Interviewer: A tyrosine on a helix near the end of the chain is the landmark of this site. The target is a PemK/MazF family toxin from an Enterococcus type II toxin-antitoxin system, and the binder is a nanobody.

The target sequence is: MMMNKNDIFIGYLPFSNQLNTGKIRPVLLIAKENELVHVFKITSQYESKSKHIKKQYYQIQNWEEAGLKKKSWIDIGAAKTIDLNQLKIKKIGQLSINDQEHLALFIKAFYGAK

The starting nanobody is: QVQLVESGGGLVRTGGSLRLSCAASGSTISLDNLKWYRQAPGLQREWIATILPAELRYYASSVEGRFTGSRENEETVYLYLNNLEPEDTAVYYCEVPDDDGENSYWGQGTQVTVSS

This is the structural model for those sequences.
Amino acid sequence: MMMNKNDIFIGYLPFSNQLNTGKIRPVLLIAKENELVHVFKITSQYESKSKHIKKQYYQIQNWEEAGLKKKSWIDIGAAKTIDLNQLKIKKIGQLSINDQEHLALFIKAFYGAK
Amino acid sequence: QVQLVESGGGLVRTGGSLRLSCAASGSTISLDNLKWYRQAPGLQREWIATILPAELRYYASSVEGRFTGSRENEETVYLYLNNLEPEDTAVYYCEVPDDDGENSYWGQGTQVTVSS
Repeated sequence: MMMNKNDIFIGYLPFSNQLNTGKIRPVLLIAKENELVHVFKITSQYESKSKHIKKQYYQIQNWEEAGLKKKSWIDIGAAKTIDLNQLKIKKIGQLSINDQEHLALFIKAFYGAK
Repeated sequence: QVQLVESGGGLVRTGGSLRLSCAASGSTISLDNLKWYRQAPGLQREWIATILPAELRYYASSVEGRFTGSRENEETVYLYLNNLEPEDTAVYYCEVPDDDGENSYWGQGTQVTVSS
């Protein structure tokens, strides 16, 4: 099955440093290399984050169109690599064209401003 | 415990090159969100590069075009330093965030000294 950049998937993502723990969450596909997929984490938990973490959160404008159930943010500082031989993910949508364009500008501004 | 280890620093002449490495001790930490910083004597630590998966690379303007990040395997992230100048003399650090991004793992640093 073809997986495309800017597709949104849901799946179980293990926590780093912790055995047998993790969270089911949506992710944005940024690239696929053989059986490895690279993603940004998507979250609905924005208000509880520190000021510096909020700076790396892109607010998805068309989240319903993208297949998400509530207001959501992409964490561009939380890239993850998923091995499809070990974990299963399911496509739930795709980021709208408008959000794809705005996300690219957001990433450039965030990293370019440092 | 998770620890990052930088290596590859040293003494080089102006115009020279070095390759820095950052690896995790132990097999459980992800290097997917790795950043490079440096701290010159008497100055504050400055961000110089962010090396994400998927060929996403971001650099501070002071090093763009001269420094290149690379992911040649899953265990190590590299930073190639080219056309070094005395102003590049600093301790270089790698850093990765924890899962929520509120805390970070840092390496001990590796000294880069550029002589005229």

How do they meet?

Designer: Every structure and binding outcome here is computed, not measured. Numbering runs sequentially along each chain, with no antibody scheme. That tyrosine is target Y111, and it faces the binder's CDR2 loop. CDR1 lies along target A78 to T81, while CDR3 reaches the regions around target S16 and S50.

Interviewer: What happens with P to G at position 53 of the binder?

Designer: This CDR2 proline rests against target H38 and A79. The change is predicted to weaken binding, and the nanobody can no longer be placed reliably. Glycine removes the ring and probably loosens the loop. The starting sequence remains the working design.

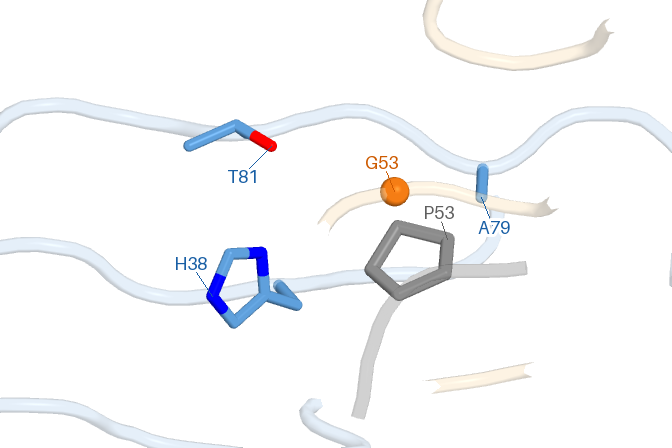
P to G at position 53 is shown near target H38, A79 and T81, with the old side chain gray, the new residue orange and target residues blue. The close-ups each come from a single predicted structure, whose polar contacts are dashed; only those that persist from model to model count as bonds in the text.

Interviewer: And its neighbor, L to I at position 52?

Designer: Binder L52 touches the rings of target F40 and Y111. Isoleucine comes out behind in the prediction, with no trustworthy bound arrangement. The two are the same size, so branching nearer the backbone may fit those rings poorly.

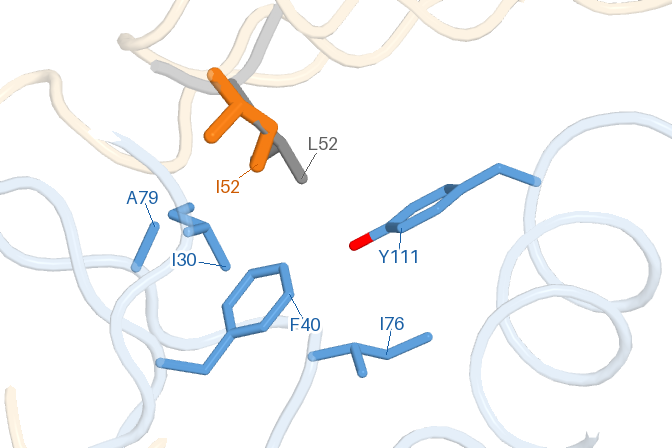
L to I at position 52 is shown with target I30, F40, I76, A79 and Y111.

Interviewer: What about Y to V at position 58?

Designer: Binder Y58, also in CDR2, lies against target I107 and Y111. Predicted binding is reduced, so tyrosine stays. The new geometry is uncertain, but valine is plausibly too short to cover that helix.

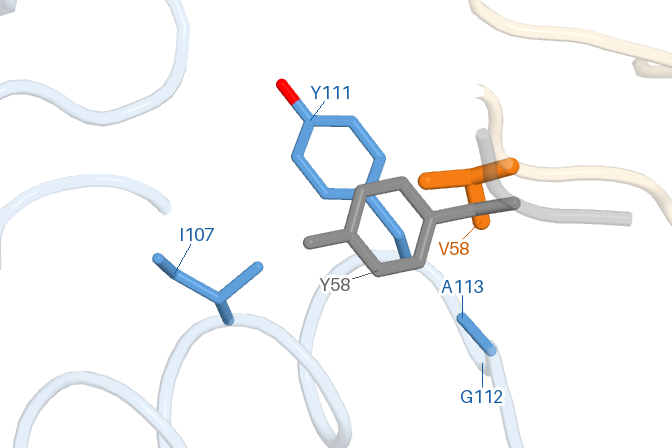
Y to V at position 58 appears beside target I107, Y111, G112 and A113.

Interviewer: In CDR3, how does G to S at position 101 fare?

Designer: The glycine's backbone forms a hydrogen bond with target H52. The serine design is expected to be a weaker binder and has no dependable placement. The loop may need glycine's flexibility or lack room for a side chain.

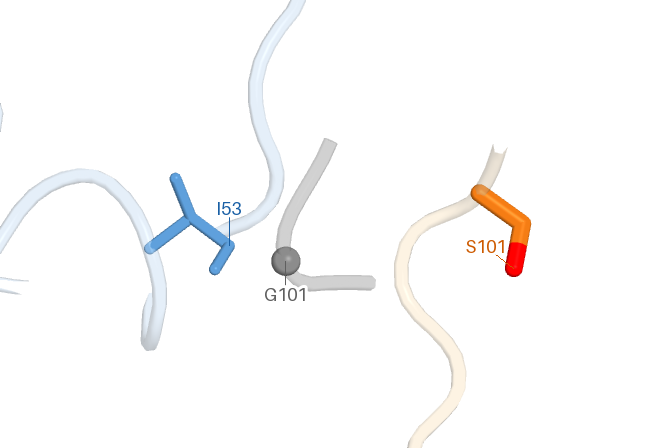
G to S at position 101 is laid onto the earlier design's pose, near target I53.

Interviewer: In CDR1, what does D to A at position 32 do?

Designer: The aspartate sits against target A79 and K80 and hydrogen bonds to T81, including its backbone. Alanine is predicted to strengthen binding, and this becomes the working design. It keeps the packing without the T81 bonds. Binder N33 gains a bond to the backbone of target G77, and binder E74 meets target L36, although binder L52 and P53 lose touch with target F40 and A79, respectively. Perhaps those bonds do not repay the cost of partly burying a charge.

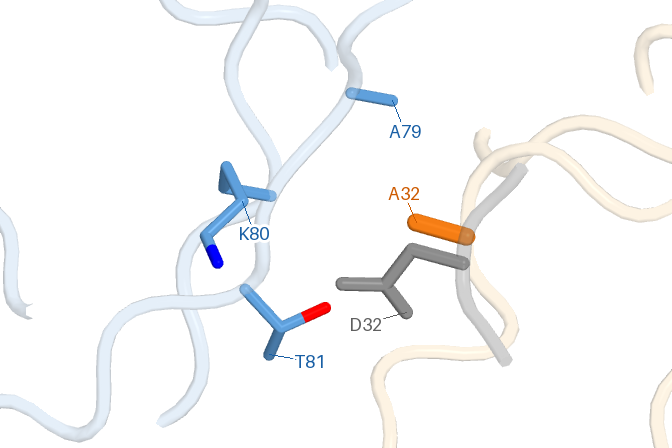
D to A at position 32 is shown against target A79, K80 and T81.

Interviewer: From there, what about E to T at position 102?

Designer: In the working design, this CDR3 glutamate has no persistent contact with the target. Threonine scores below it in the prediction and leaves the binding geometry unresolved. The contacts do not explain why, and E102 stays.

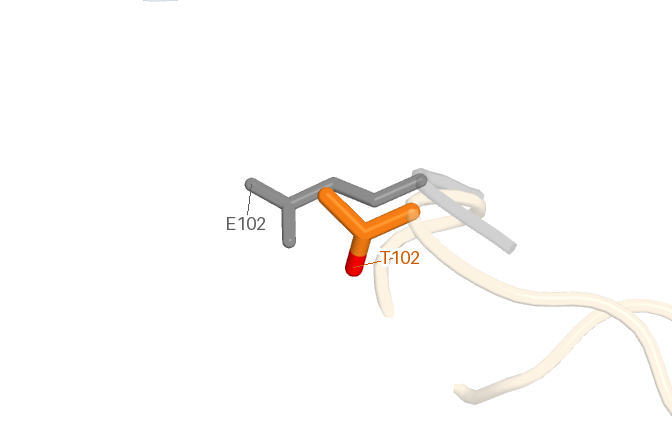
E to T at position 102 is shown with no target residue near enough to draw.

Interviewer: How about N to V at position 33?

Designer: This CDR1 asparagine lies over target G77, A78 and A79, hydrogen bonding to the G77 and A79 backbones and to Y111. Predicted binding is essentially unchanged, so the working design keeps asparagine. Valine leans on target A79 and Y111, and binder K35 also reaches Y111. New nonpolar contact seems roughly to offset the lost bonds.

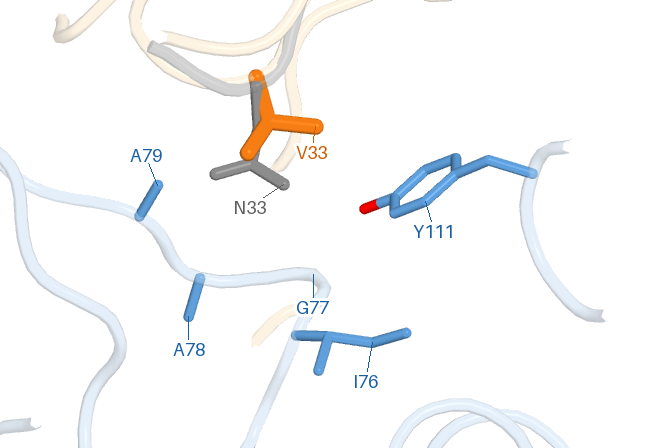
N to V at position 33 appears with target I76 through A79 and Y111.

Interviewer: And A to I at position 32?

Designer: The alanine touches target A79 and K80. With isoleucine, predicted binding is reduced, so alanine stays. The larger side chain finds no new partner, and despite some packing gained elsewhere, binder N33 loses its hold on target G77. The extra bulk may displace the loop.

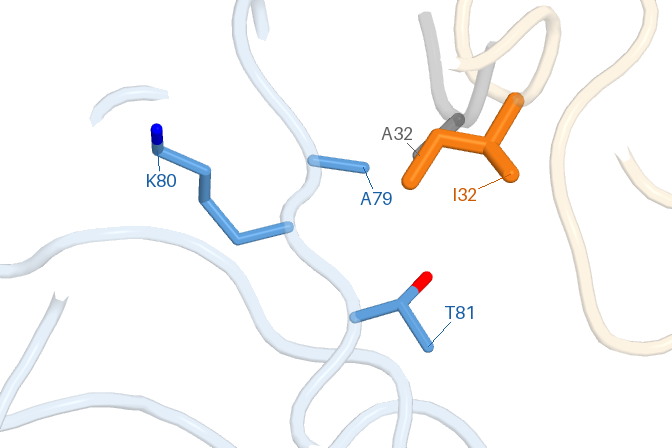
A to I at position 32 is shown beside target A79, K80 and T81.

Interviewer: What comes of D to S at position 99?

Designer: This CDR3 aspartate forms a salt bridge with target K80, contacts F15 and S16, and hydrogen bonds to S16 and, through its own backbone, K41. Serine comes out behind in the prediction, and no reliable complex emerges. Being shorter and neutral, it probably cannot sustain that network.

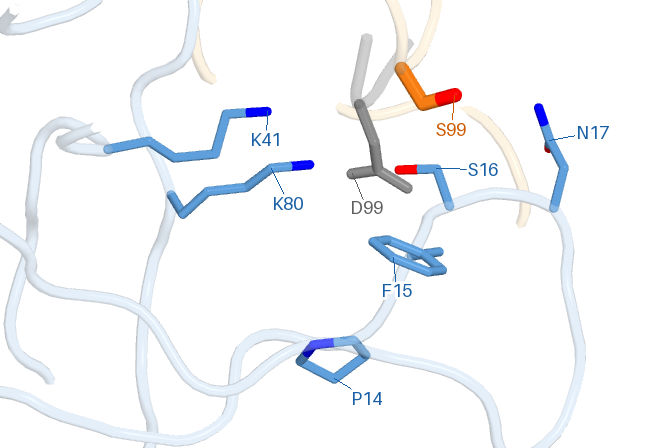
D to S at position 99 is shown among target F15, S16, K41 and K80.

Interviewer: What about N to I at position 33?

Designer: The asparagine still makes its hydrogen bonds to target G77, A79 and Y111. Predicted binding is improved, and I33 joins A32 in the working design. Isoleucine covers target G77, A78, A79 and Y111 and extends to F40. Binder K35, P53 and Y58 gain the same contacts as with valine, so the likely difference is isoleucine's extra carbon filling this largely nonpolar patch.

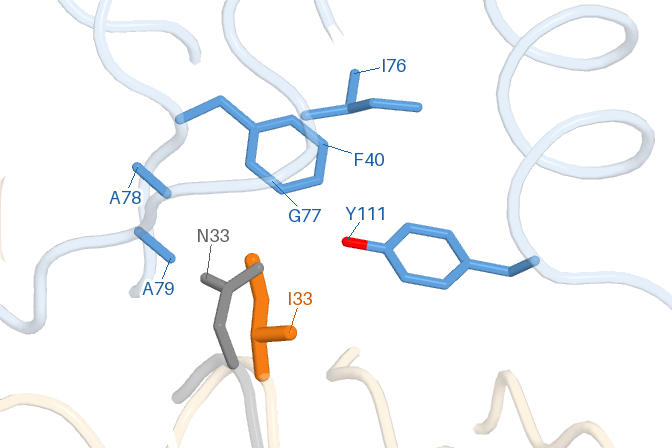
N to I at position 33 appears with target F40, I76 through A79 and Y111.

Interviewer: And L to N at position 56?

Designer: This CDR2 leucine only grazes target I107. The two designs come out about level in the prediction, and leucine is retained. Asparagine makes no lasting contact, which suggests that the position contributes little.

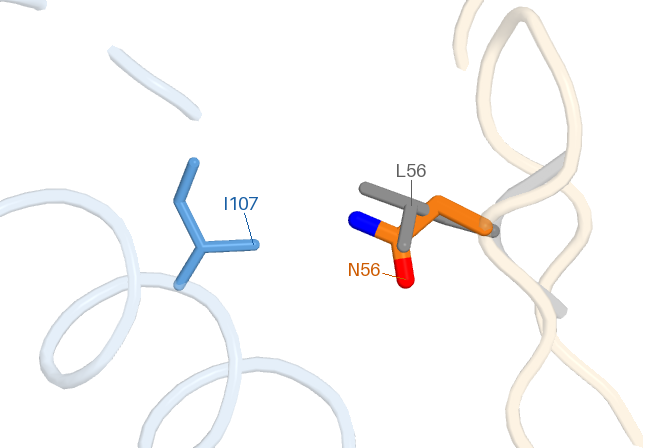
L to N at position 56 is shown near target I107.

Interviewer: How does A to G at position 54 fare?

Designer: The alanine, in CDR2, brushes target K5, I30 and A31. The glycine design is expected to be a stronger binder and becomes the working design. G54 itself only skims target A31. Farther away, binder D99 switches its backbone hydrogen bond from target K41 to K80, and binder D100 gains one to target Q56. Glycine may let the nanobody settle differently, though its own contacts do not explain the gain.

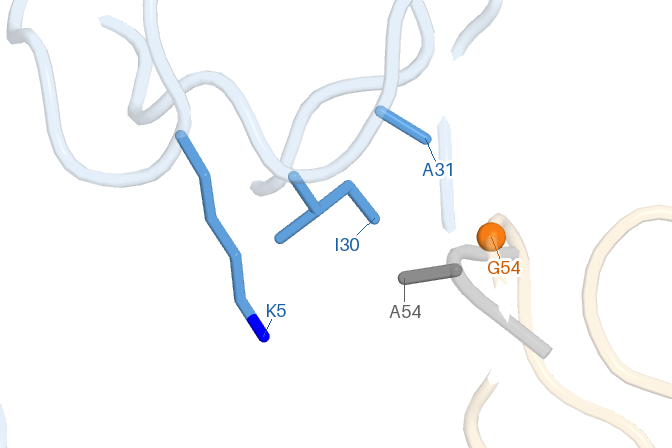
A to G at position 54 appears beside target K5, I30 and A31.

Interviewer: What does P to I at position 53 do?

Designer: The proline now rests on target I30 and H38. Predicted binding is greatly reduced. Isoleucine keeps both partners and adds target A31, while binder D99 loses its backbone bond to target K80. That hardly accounts for so large a drop, so proline's restraint on the loop may be what matters.

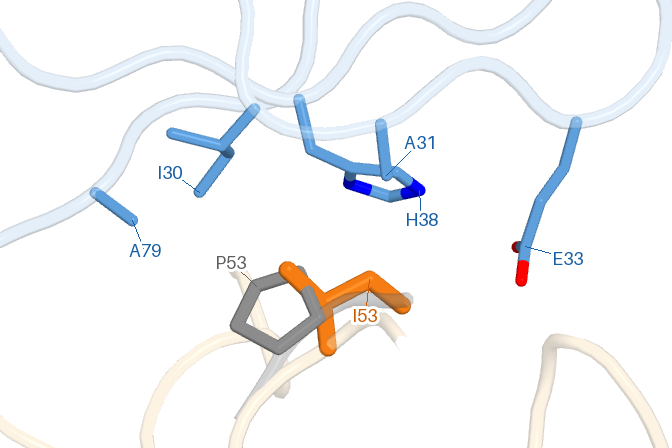
P to I at position 53 is shown with target I30, A31, E33 and H38.

Interviewer: And P to R at position 53?

Designer: This replaces the same ring against target I30 and H38. Arginine comes out far behind in the prediction, so proline stays. It touches target A31 and H38 and even forms a salt bridge with target E33. Apparently a charge pair cannot replace the shape that proline supplies.

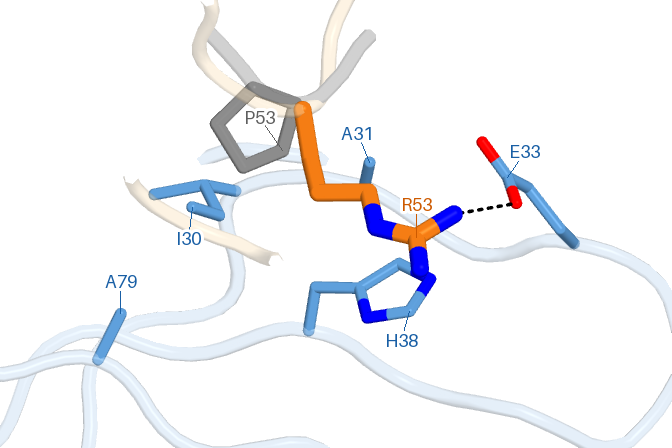
P to R at position 53 is shown with target I30, A31, E33 and H38.

Interviewer: What about G to A at position 101?

Designer: The glycine now lies at the edge of contact with target H52, I53, Q56, G77 and A78. The change is predicted to weaken binding. Alanine presses on target G77 and A78, and binder D99 and D100 lose their backbone bonds to target K80 and Q56. As with serine, a side chain here probably disturbs CDR3.

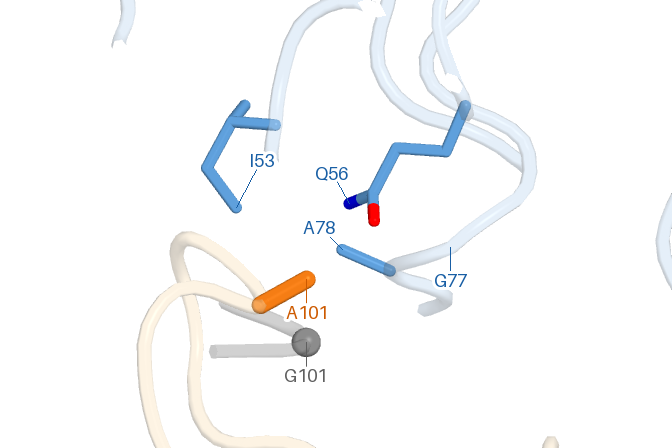
G to A at position 101 appears among target I53, Q56, G77 and A78.

Interviewer: How about Y to W at position 58?

Designer: The tyrosine now covers target K108, Y111 and G112. Tryptophan scores below it in the prediction. It keeps those partners and adds target I107, but binder W47 loses target A113, and binder D99 loses its backbone bond to target K80. The bigger ring may shift the nanobody's seating.

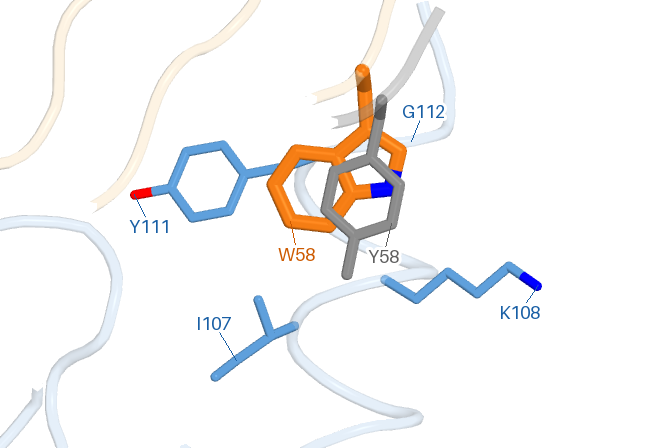
Y to W at position 58 is shown against target I107, K108, Y111 and G112.

Interviewer: What happens with I to G at position 33?

Designer: In the working design, the isoleucine sits on target A78, A79 and Y111. The glycine design is expected to be a much weaker binder. Only a faint touch on target A79 remains at that position, presumably leaving the patch unfilled.

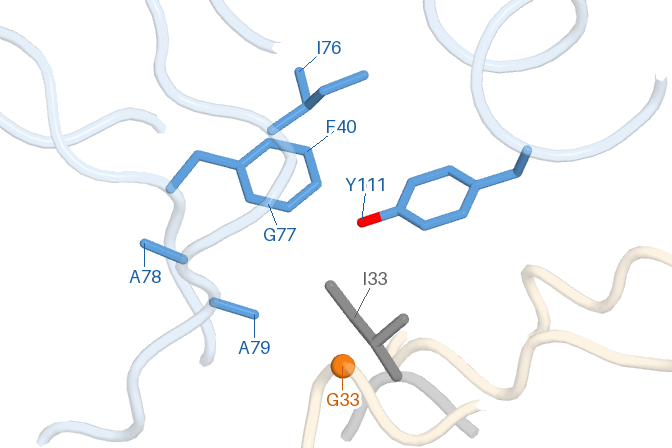
I to G at position 33 appears with target F40, I76 through A79 and Y111.

Interviewer: And I to Q at position 33?

Designer: Again the isoleucine starts against target A78, A79 and Y111. Predicted binding is sharply reduced, so isoleucine stays. Glutamine hydrogen bonds to the target backbone at G77, A78 and A79, and to Y111. Those bonds probably fail to repay the lost nonpolar packing and the cost of pulling a flexible amide out of water.

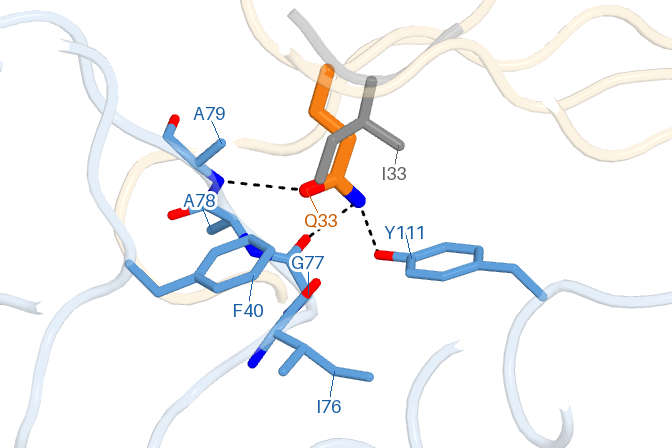
I to Q at position 33 appears with target F40, I76 through A79 and Y111.

Interviewer: Which design comes out best overall?

Designer: The one with D to A at position 32, N to I at position 33 and A to G at position 54. It is expected to be a much stronger binder than the start, and its interface is predicted with confidence.

Its sequence is: QVQLVESGGGLVRTGGSLRLSCAASGSTISLAILKWYRQAPGLQREWIATILPGELRYYASSVEGRFTGSRENEETVYLYLNNLEPEDTAVYYCEVPDDDGENSYWGQGTQVTVSS

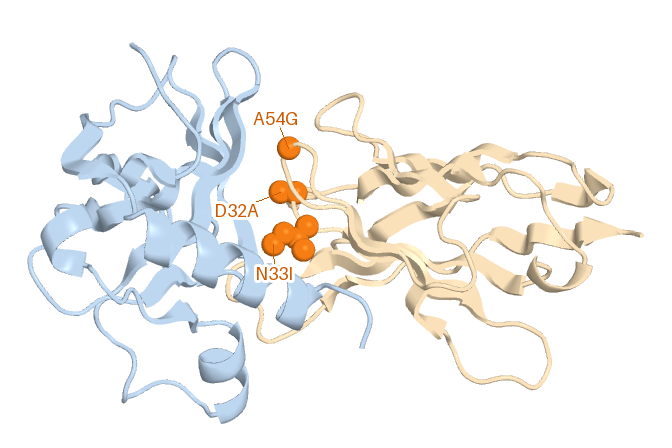
The whole final complex shows the target in pale blue and the binder in pale orange, with side chains that differ from the start as orange spheres.

Interviewer: So what does this target want from a binder?

Designer: The predictions favor close packing around target Y111, supplied by binder I33, K35, T50, L52 and Y58. Shape matters there. Position 33 does best with isoleucine, which also covers target A78 and A79. Position 52 prefers leucine to isoleucine, and 58 prefers tyrosine to valine or tryptophan. On the polar side, the predictions favor binder D99 for target S16 and K80, and glutamate over threonine at 102, which ends up bonded to target S50.

In the supporting loops, they favor small, neutral alanine at 32, proline at 53, and glycine at 54 and 101. They argue against emptying position 33 or filling it with a long polar side chain, adding bulk at 32 or 101, and trading the proline for extra contacts.